# Designing a minibinder against Halanaerobium RadC

The target is the Halanaerobium protein annotated as DNA repair protein RadC, or possibly one domain of it.

Target sequence: MINIQKYSLRVVKEKGGRYDLKRKIRNLENVKDVFIEVLDLDKRAEEVFAIITLDSKAQITGVFEVSIGTLSSSLVSPREVFKRAILQNASAILVGHNHPSFVPEPSSDDIKITKILVKAGKIIGIKVIDHIIVGSKDNYVSMQERGFI

Starting binder, 66 residues: GPPESEEEREQLLAGFRKFVRARGRKAKRDGEDAEQVVREMWELLRQFFDEADARELLAELERAMQ

The predicted pose of the binder on its target:
């Protein structure tokens, strides 16, 4: 069993005593960089859906892979996304996935999953701030900017 | 679906109690429609828990709204 906590600790440890400034989410580029630098989402041969959990000061408390393979509402569901967030006592989350085609344009399923997760977050009280779709390091989409959130 | 282990179940129940209580207090404070809040929470809770556990948490929500 691979420990996602260990991966998060590596990122925090590599940032040392200055990590709260680098671990705080301030903008869309910070979010994309976490998904790319921590999970290599721009380099994955399969679609990977992941989440970033945040505390009330927008600091990262964990980064988790939720599923690998074809995305669907049955594989990426409120249960799978929010069980980790609840266990981390998250104030908010960011979600993201990659398109191995390098084309980050959202599919209809991506839009559907986004809306399902946003609604569940409102019910639970854990805000879904954005859903980032990664094509490459310089080519990504924010679902919030597209008006789906 | 239900939790995969008893430990996961207990951890999720403990975590969910915090969020459910906070949600209920907000619903009361904001004067929200109690029936809608309860129905939406019920539908969500059944994605995580069997009926018995979901009803326990729903009772927590209802108490927080009183």
């Amino acid at each position: 069993m691979i420990n996602i906590q260990k991966y998060s600790l590596r990122v925090v440890k590599e940032k040392g005593g200055r990590y709260d400034l680098k671990r705080k989410i301030r903008n869309l580029e910070n979010v994309k960089d976490v998904f790319i630098e921590v999970l290599d989402l721009d380099k994955r041969a399969e679609e990977v859906f992941a989440i970033i959990t945040l505390d009330s000061k927008a600091q990262i408390t964990g980064v988790f892979e939720v599923s690998i393979g074809t995305l669907s509402s049955s594989l990426v569901s409120p249960r799978e996304v929010f069980k980790r967030a609840i266990l981390q006592n998250a104030s908010a989350i960011l979600v993201g996935h990659n398109h191995p085609s390098f084309v980050p344009e959202p599919s209809s399923d991506d839009i559907k999953i986004t809306k399902i997760l946003v609604k569940a977050g409102k019910i639970i009280g854990i805000k879904v701030i954005d859903h980032i779709i990664v094509g490459s390091k310089d080519n990504y989409v924010s679902m919030q900017e597209r008006g789906f959130i | 679906g239900p939790p995969e282990s008893e430990e996961e179940r207990e951890q999720l129940l403990a975590g969910f109690r915090k969020f459910v209580r906070a949600r209920g207090r907000k619903a009361k404070r904001d004067g929200e429609d109690a029936e809608q809040v309860v129905r939406e929470m019920w539908e969500l809770l059944r994605q995580f828990f069997d009926e018995a556990d979901a009803r326990e948490l729903l009772a927590e929500l209802e108490r927080a709204m009183q």

The site is mostly helical. Target residues F82, I86, L87, A120, I123 and I124 form a nonpolar surface, accompanied by P78, the basic R79 and K83, and loop residues N89, A90 and I126. The binder meets it with two helices and its N-terminal loop. Below, residues numbered above 66 are the target's and all others are the binder's.

All structures and outcomes here come from computer predictions assessed at the interface, not from measurements. Each step modifies the incumbent, the best design so far, and is compared with it.

## Step 1. Positions 8 and 23

Changing E to P at position 8 and R to Y at position 23 is predicted to make binding far worse. The variant cannot be placed reliably. Proline removes the salt bridges from E8 to target R79 and K83 and may disturb helix 1, while R23 only grazes K122 and I123 to begin with. The starting design stays.

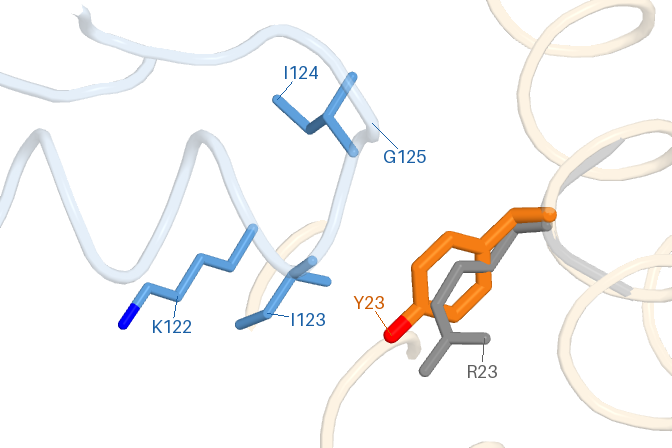
R to Y at position 23 near target K122, I123 and I124, overlaid on the earlier pose, with the old side chain gray, the new one orange and target residues blue. In every panel, a dashed line is a polar contact in that particular model; the text goes by what most predictions agree on, which may be fewer bonds.

## Step 2. Positions 19, 40 and 44

With F to Y at position 19, E to D at position 40 and L to F at position 44, the design performs about the same in silico. Y19 hydrogen-bonds to the I124 backbone but leaves N89 and I126. D40 still meets I123, and F44 trades I123 for F82 and I86. R23 and Q47 gain hydrogen bonds, while E8 loses its salt bridges and M41 leaves I123. Gains and losses may cancel, and nothing is kept.

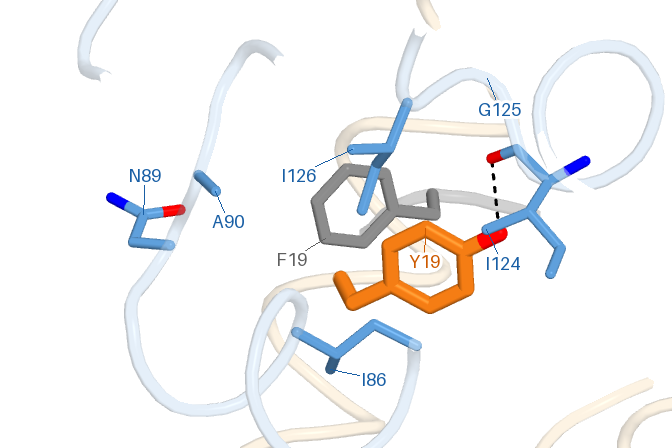
F to Y at position 19 beside target I86, N89, I124 and I126.

## Step 3. Positions 11, 41 and 47

The combination of Q to N at position 11, M to V at position 41 and Q to M at position 47 badly underperforms in silico and is dropped. No dependable pose emerges. The original residues brush L87, cover I123 and rest on P78, respectively. Valine may be too short to replace M41, but its effect is not isolated.

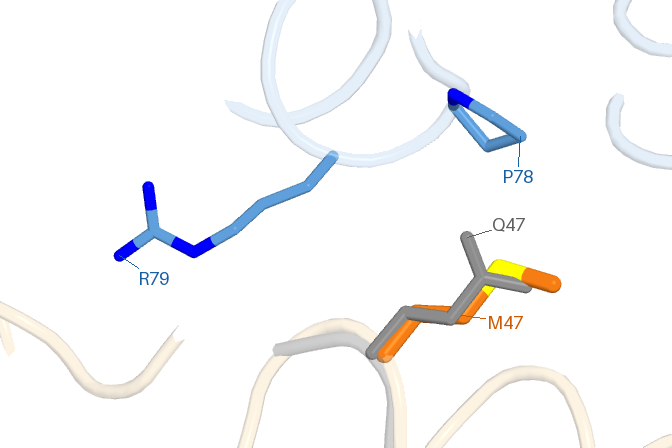
Q to M at position 47 near target P78 and R79, overlaid on the earlier pose.

## Step 4. Positions 12 and 44

After L to F at position 12 and L to M at position 44, predicted binding is much worse. The incumbent's leucines lie against K83 and L87, and I123 and I124, respectively. Both replacements are nonpolar, so shape may matter, but the new pose is too uncertain to tell. The leucines stay.

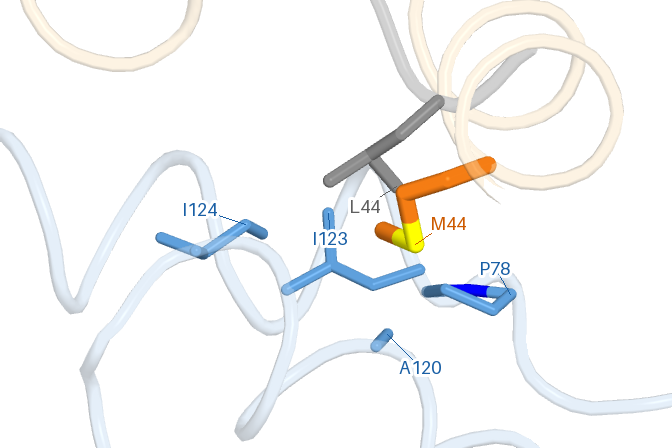
L to M at position 44 among target P78, A120, I123 and I124.

## Step 5. Positions 19 and 47

A variant with F to M at position 19 and Q to K at position 47 is predicted to bind worse and is discarded. M19 holds I86 and I124 but misses N89 and I126, suggesting that it fills this spot less fully than a ring. K47 still meets P78, though it brings positive charge near R79, which loses its salt bridge with E8.

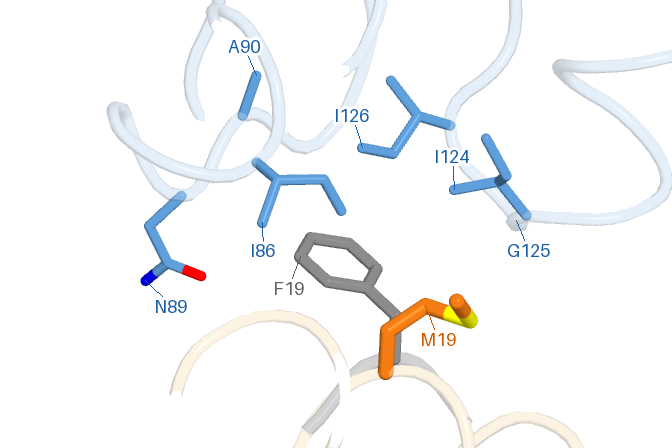
F to M at position 19 beside target I86, N89, I124 and I126.

## Step 6. Positions 15 and 23

Pairing G to A at position 15 with R to D at position 23 gives far worse predicted binding, with no trustworthy pose. G15 only skims I86, as R23 does K122 and I123, so the old contacts explain little. The incumbent stands.

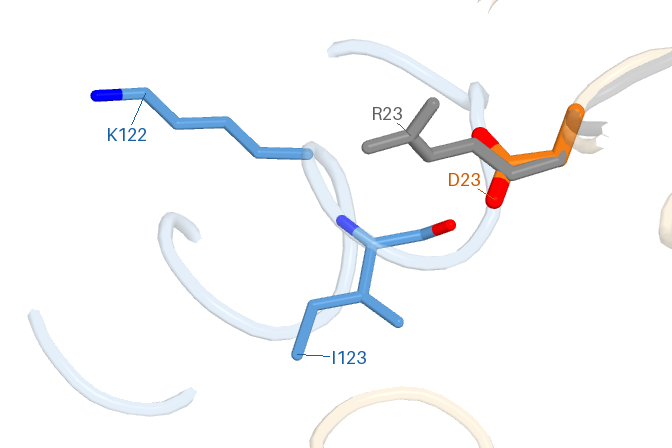
R to D at position 23 near target K122 and I123, overlaid on the earlier pose.

## Step 7. Positions 15, 18 and 19

With G to A at position 15, K to P at position 18 and F to R at position 19, the design outperforms the incumbent in silico. The new methyl group of A15 rests on I86. R19 leaves I86 but stays against I124 and I126, and hydrogen-bonds to N89 and the backbones of A90 and G125. Position 18 has no steady target contact either way, and E8 loses its bridge to K83.

The extra packing and loop hydrogen bonds plausibly account for the gain, though no mutation is isolated. All three carry forward. A15 also appears in step 6, which casts suspicion there on D23.

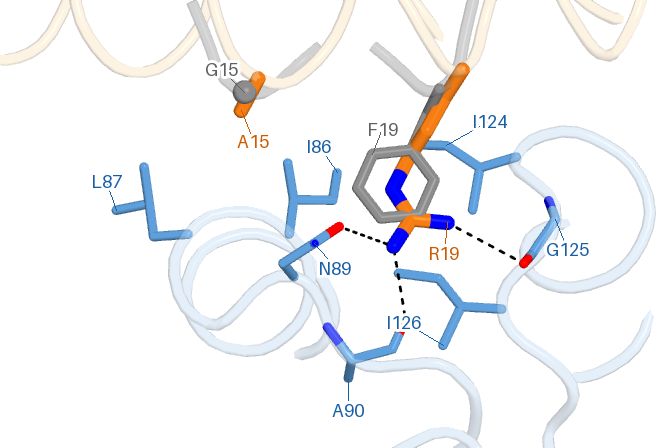
F to R at position 19 and G to A at position 15, with target I86, N89, A90 and G125.

## Step 8. Positions 16, 41 and 44

Changing F to Y at position 16, M to I at position 41 and L to Y at position 44 makes predicted binding far worse. The binder finds no convincing placement. The original residues cover I86, I123 and I124, where new hydroxyl groups could be buried without partners. None of the mutations is retained.

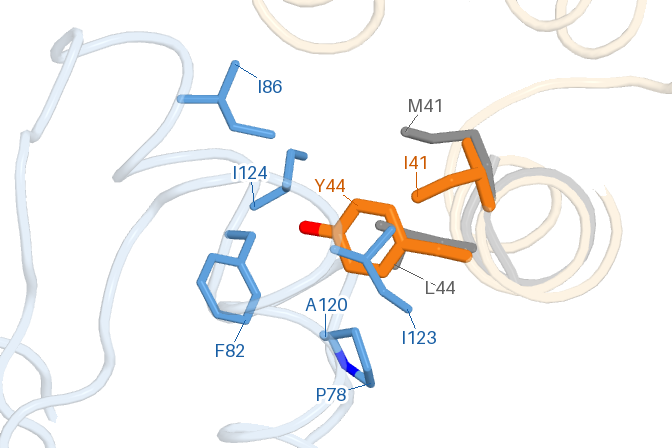
L to Y at position 44 and M to I at position 41 near target F82, I123 and I124, overlaid on the earlier pose.

## Step 9. Positions 16 and 40

F to Y at position 16, together with E to G at position 40, underperforms by a wide margin in silico. The pose is unreliable, and the incumbent remains. A hydroxyl may not suit the place F16 occupies against I86 and I124. Glycine also removes the side chain touching I123 and could loosen helix 2.

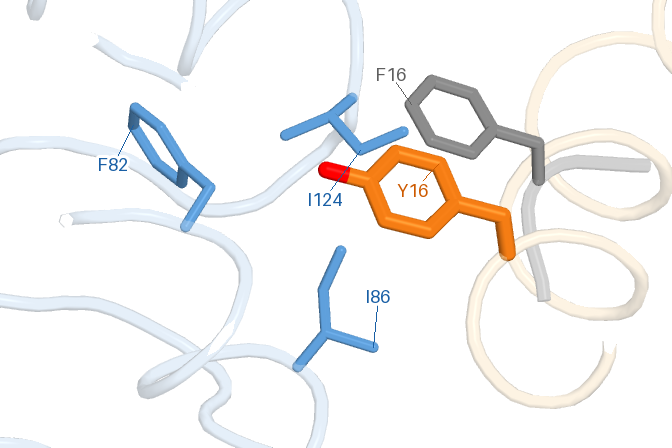
F to Y at position 16 beside target F82, I86 and I124.

## Step 10. Positions 16 and 19

Predicted binding is far worse with F to S at position 16 and R to E at position 19, so both are dropped. Small, polar S16 leaves I124 and hardly reaches I86. E19 retains only I126 and loses the loop hydrogen bonds, which its carboxylate cannot donate. L12, A15 and R23 gain contacts, apparently too little to offset these losses and those at E8, M41 and Q47.

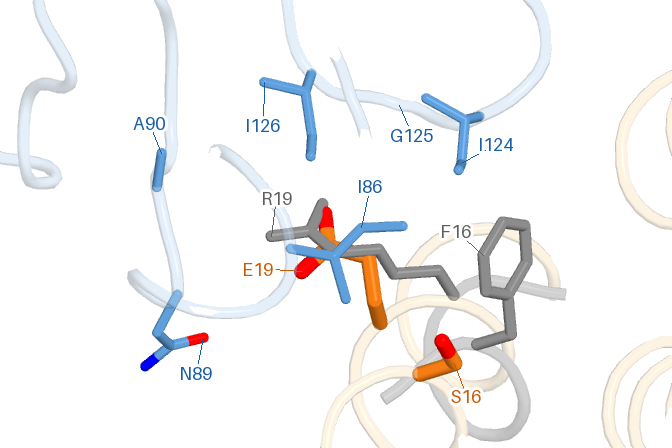
R to E at position 19 and F to S at position 16, with target I86, N89, I124 and I126.

## Step 11. Positions 41, 44 and 48

Combining M to Q at position 41, L to I at position 44 and F to Y at position 48 yields a design predicted to bind much worse. Its placement is unresolved, and it is set aside. In the incumbent, these helix 2 residues cover I123, I124, R79, F82 and K83. Added polarity or isoleucine's branching could spoil that fit.

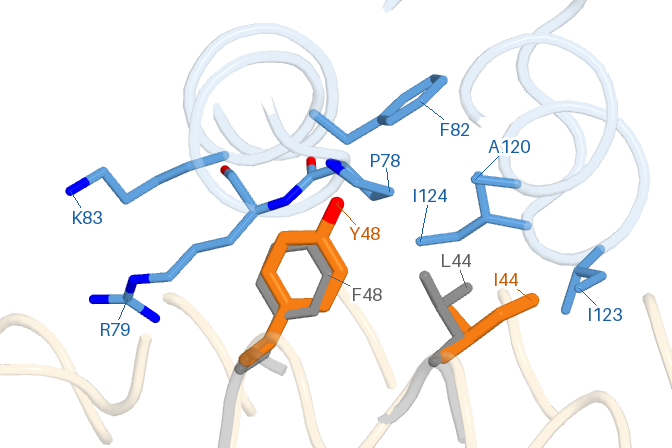
F to Y at position 48 and L to I at position 44 near target R79, F82, K83 and I124, overlaid on the earlier pose.

## Step 12. Positions 19 and 44

With R to Y at position 19 and L to F at position 44, the design is predicted to bind better and becomes the incumbent. Y19 lies against I86, N89, I124 and I126 and preserves the hydrogen bond to the A90 backbone, though not those to N89 and G125. F44 adds F82 and A120 to leucine's contacts. E8 regains K83, R23 bonds to the I123 backbone and M41 reaches I124, while Q47 leaves P78.

Tyrosine seems to combine nonpolar packing with a polar anchor. The same two residues bring no gain in step 2, alongside D40 and without A15 and P18, so context appears to matter.

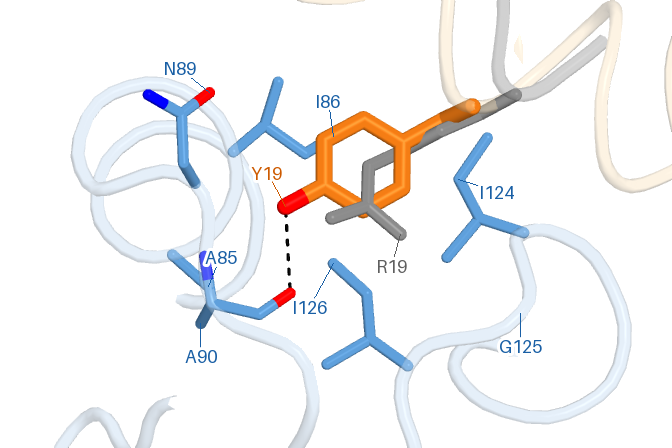
R to Y at position 19 among target I86, N89, A90, I124 and I126.

## Step 13. Positions 1, 44 and 47

The variant with G to F at position 1, F to L at position 44 and Q to V at position 47 strongly underperforms in silico and is not kept. L44 gives up F82 and A120, and R23 loses its hydrogen bond. F1 and V47 preserve the backbone hydrogen bonds to R79, and V47 also leans on that residue. These modest changes do not readily explain so large a drop.

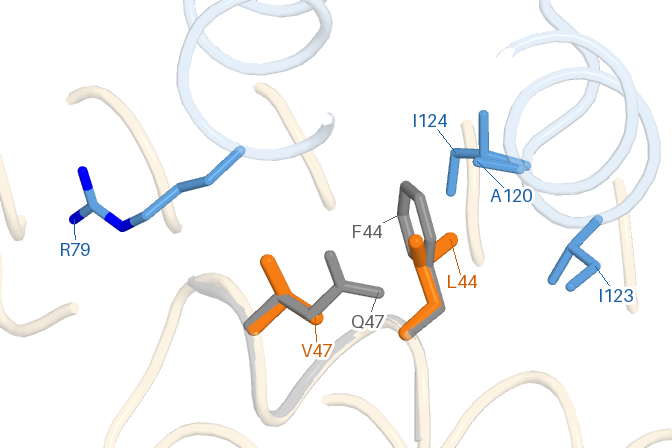
F to L at position 44 and Q to V at position 47 near target R79, A120, I123 and I124, with the old binder overlaid on the new pose.

## Step 14. Positions 4, 19 and 44

Introducing E to V at position 4, Y to M at position 19 and F to Y at position 44 leaves predicted binding far worse, without a credible pose. E4 has no lasting target contact. Methionine lacks the hydroxyl to bond with A90, and Y44 may push one into a nonpolar patch. The incumbent is unchanged.

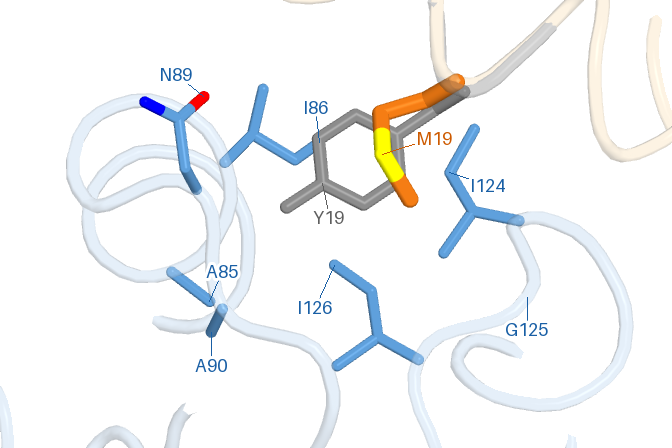
Y to M at position 19 near target I86, N89, A90 and I126, overlaid on the earlier pose.

## Step 15. Positions 19 and 23

Y to W at position 19 plus R to N at position 23 is predicted to bind far worse, and both are discarded. The resulting pose is doubtful. Tryptophan may be too bulky for the space by the A90 loop, and asparagine too short to reach the I123 backbone as R23 does.

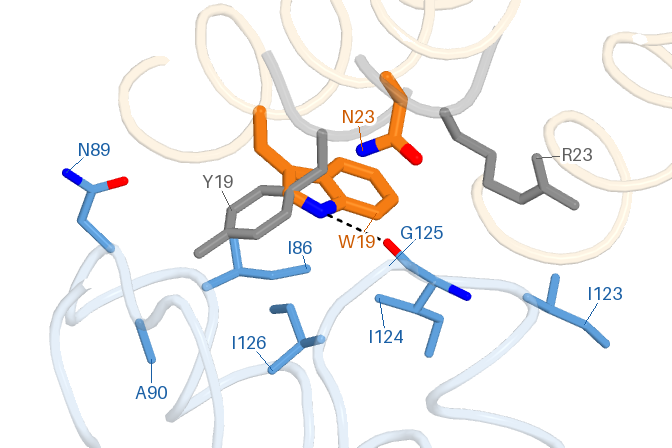
Y to W at position 19 and R to N at position 23, with target N89, A90, I123 and I124.

## Step 16. Positions 2, 23 and 44

Changing P to Q at position 2, R to A at position 23 and F to L at position 44 leaves predicted binding essentially level, so the incumbent stays. Q2 and A23 lose the hydrogen bonds to R79 and I123. L44 withdraws from F82 and A120, while Q47 returns to P78. Leucine is evidently tolerated here, which points toward F1 or V47 in step 13.

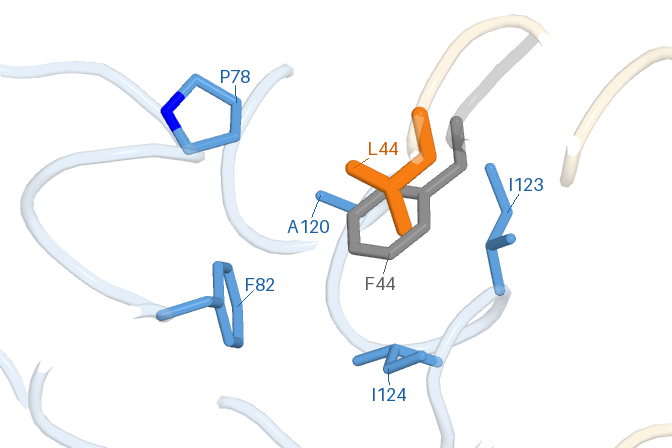
F to L at position 44 among target F82, A120, I123 and I124.

## The resulting design

The best design comes from step 12 and carries A15, P18, Y19 and F44. It is predicted to bind far better than the start, with a confidently modelled interface.

Final sequence: GPPESEEEREQLLAAFRPYVRARGRKAKRDGEDAEQVVREMWEFLRQFFDEADARELLAELERAMQ

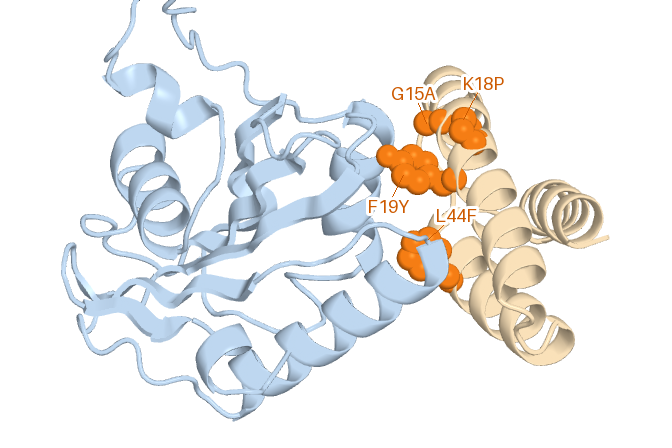
The whole final complex, with the target pale blue, the binder pale orange and side chains that differ from the start as orange spheres.

## What this target wants

The predictions favor nonpolar coverage of target F82, I86, L87, I123 and I124, supplied by binder L12, A15, F16, M41, F48 and either F or L at position 44. At position 19, they favor a side chain that both packs on I124 and I126 and donates a hydrogen bond to the A90 loop, as tyrosine and arginine do. At the edge, the acidic E8 complements the target's basic R79 and K83, while the hydrogen bonds from P2 and R23 appear dispensable.

The predictions disfavor designs with tyrosine at position 16, 44 or 48, serine at 16, replacements for M41, or methionine, glutamate or tryptophan at 19. Each was tried only alongside other mutations, so these are cautions rather than isolated effects.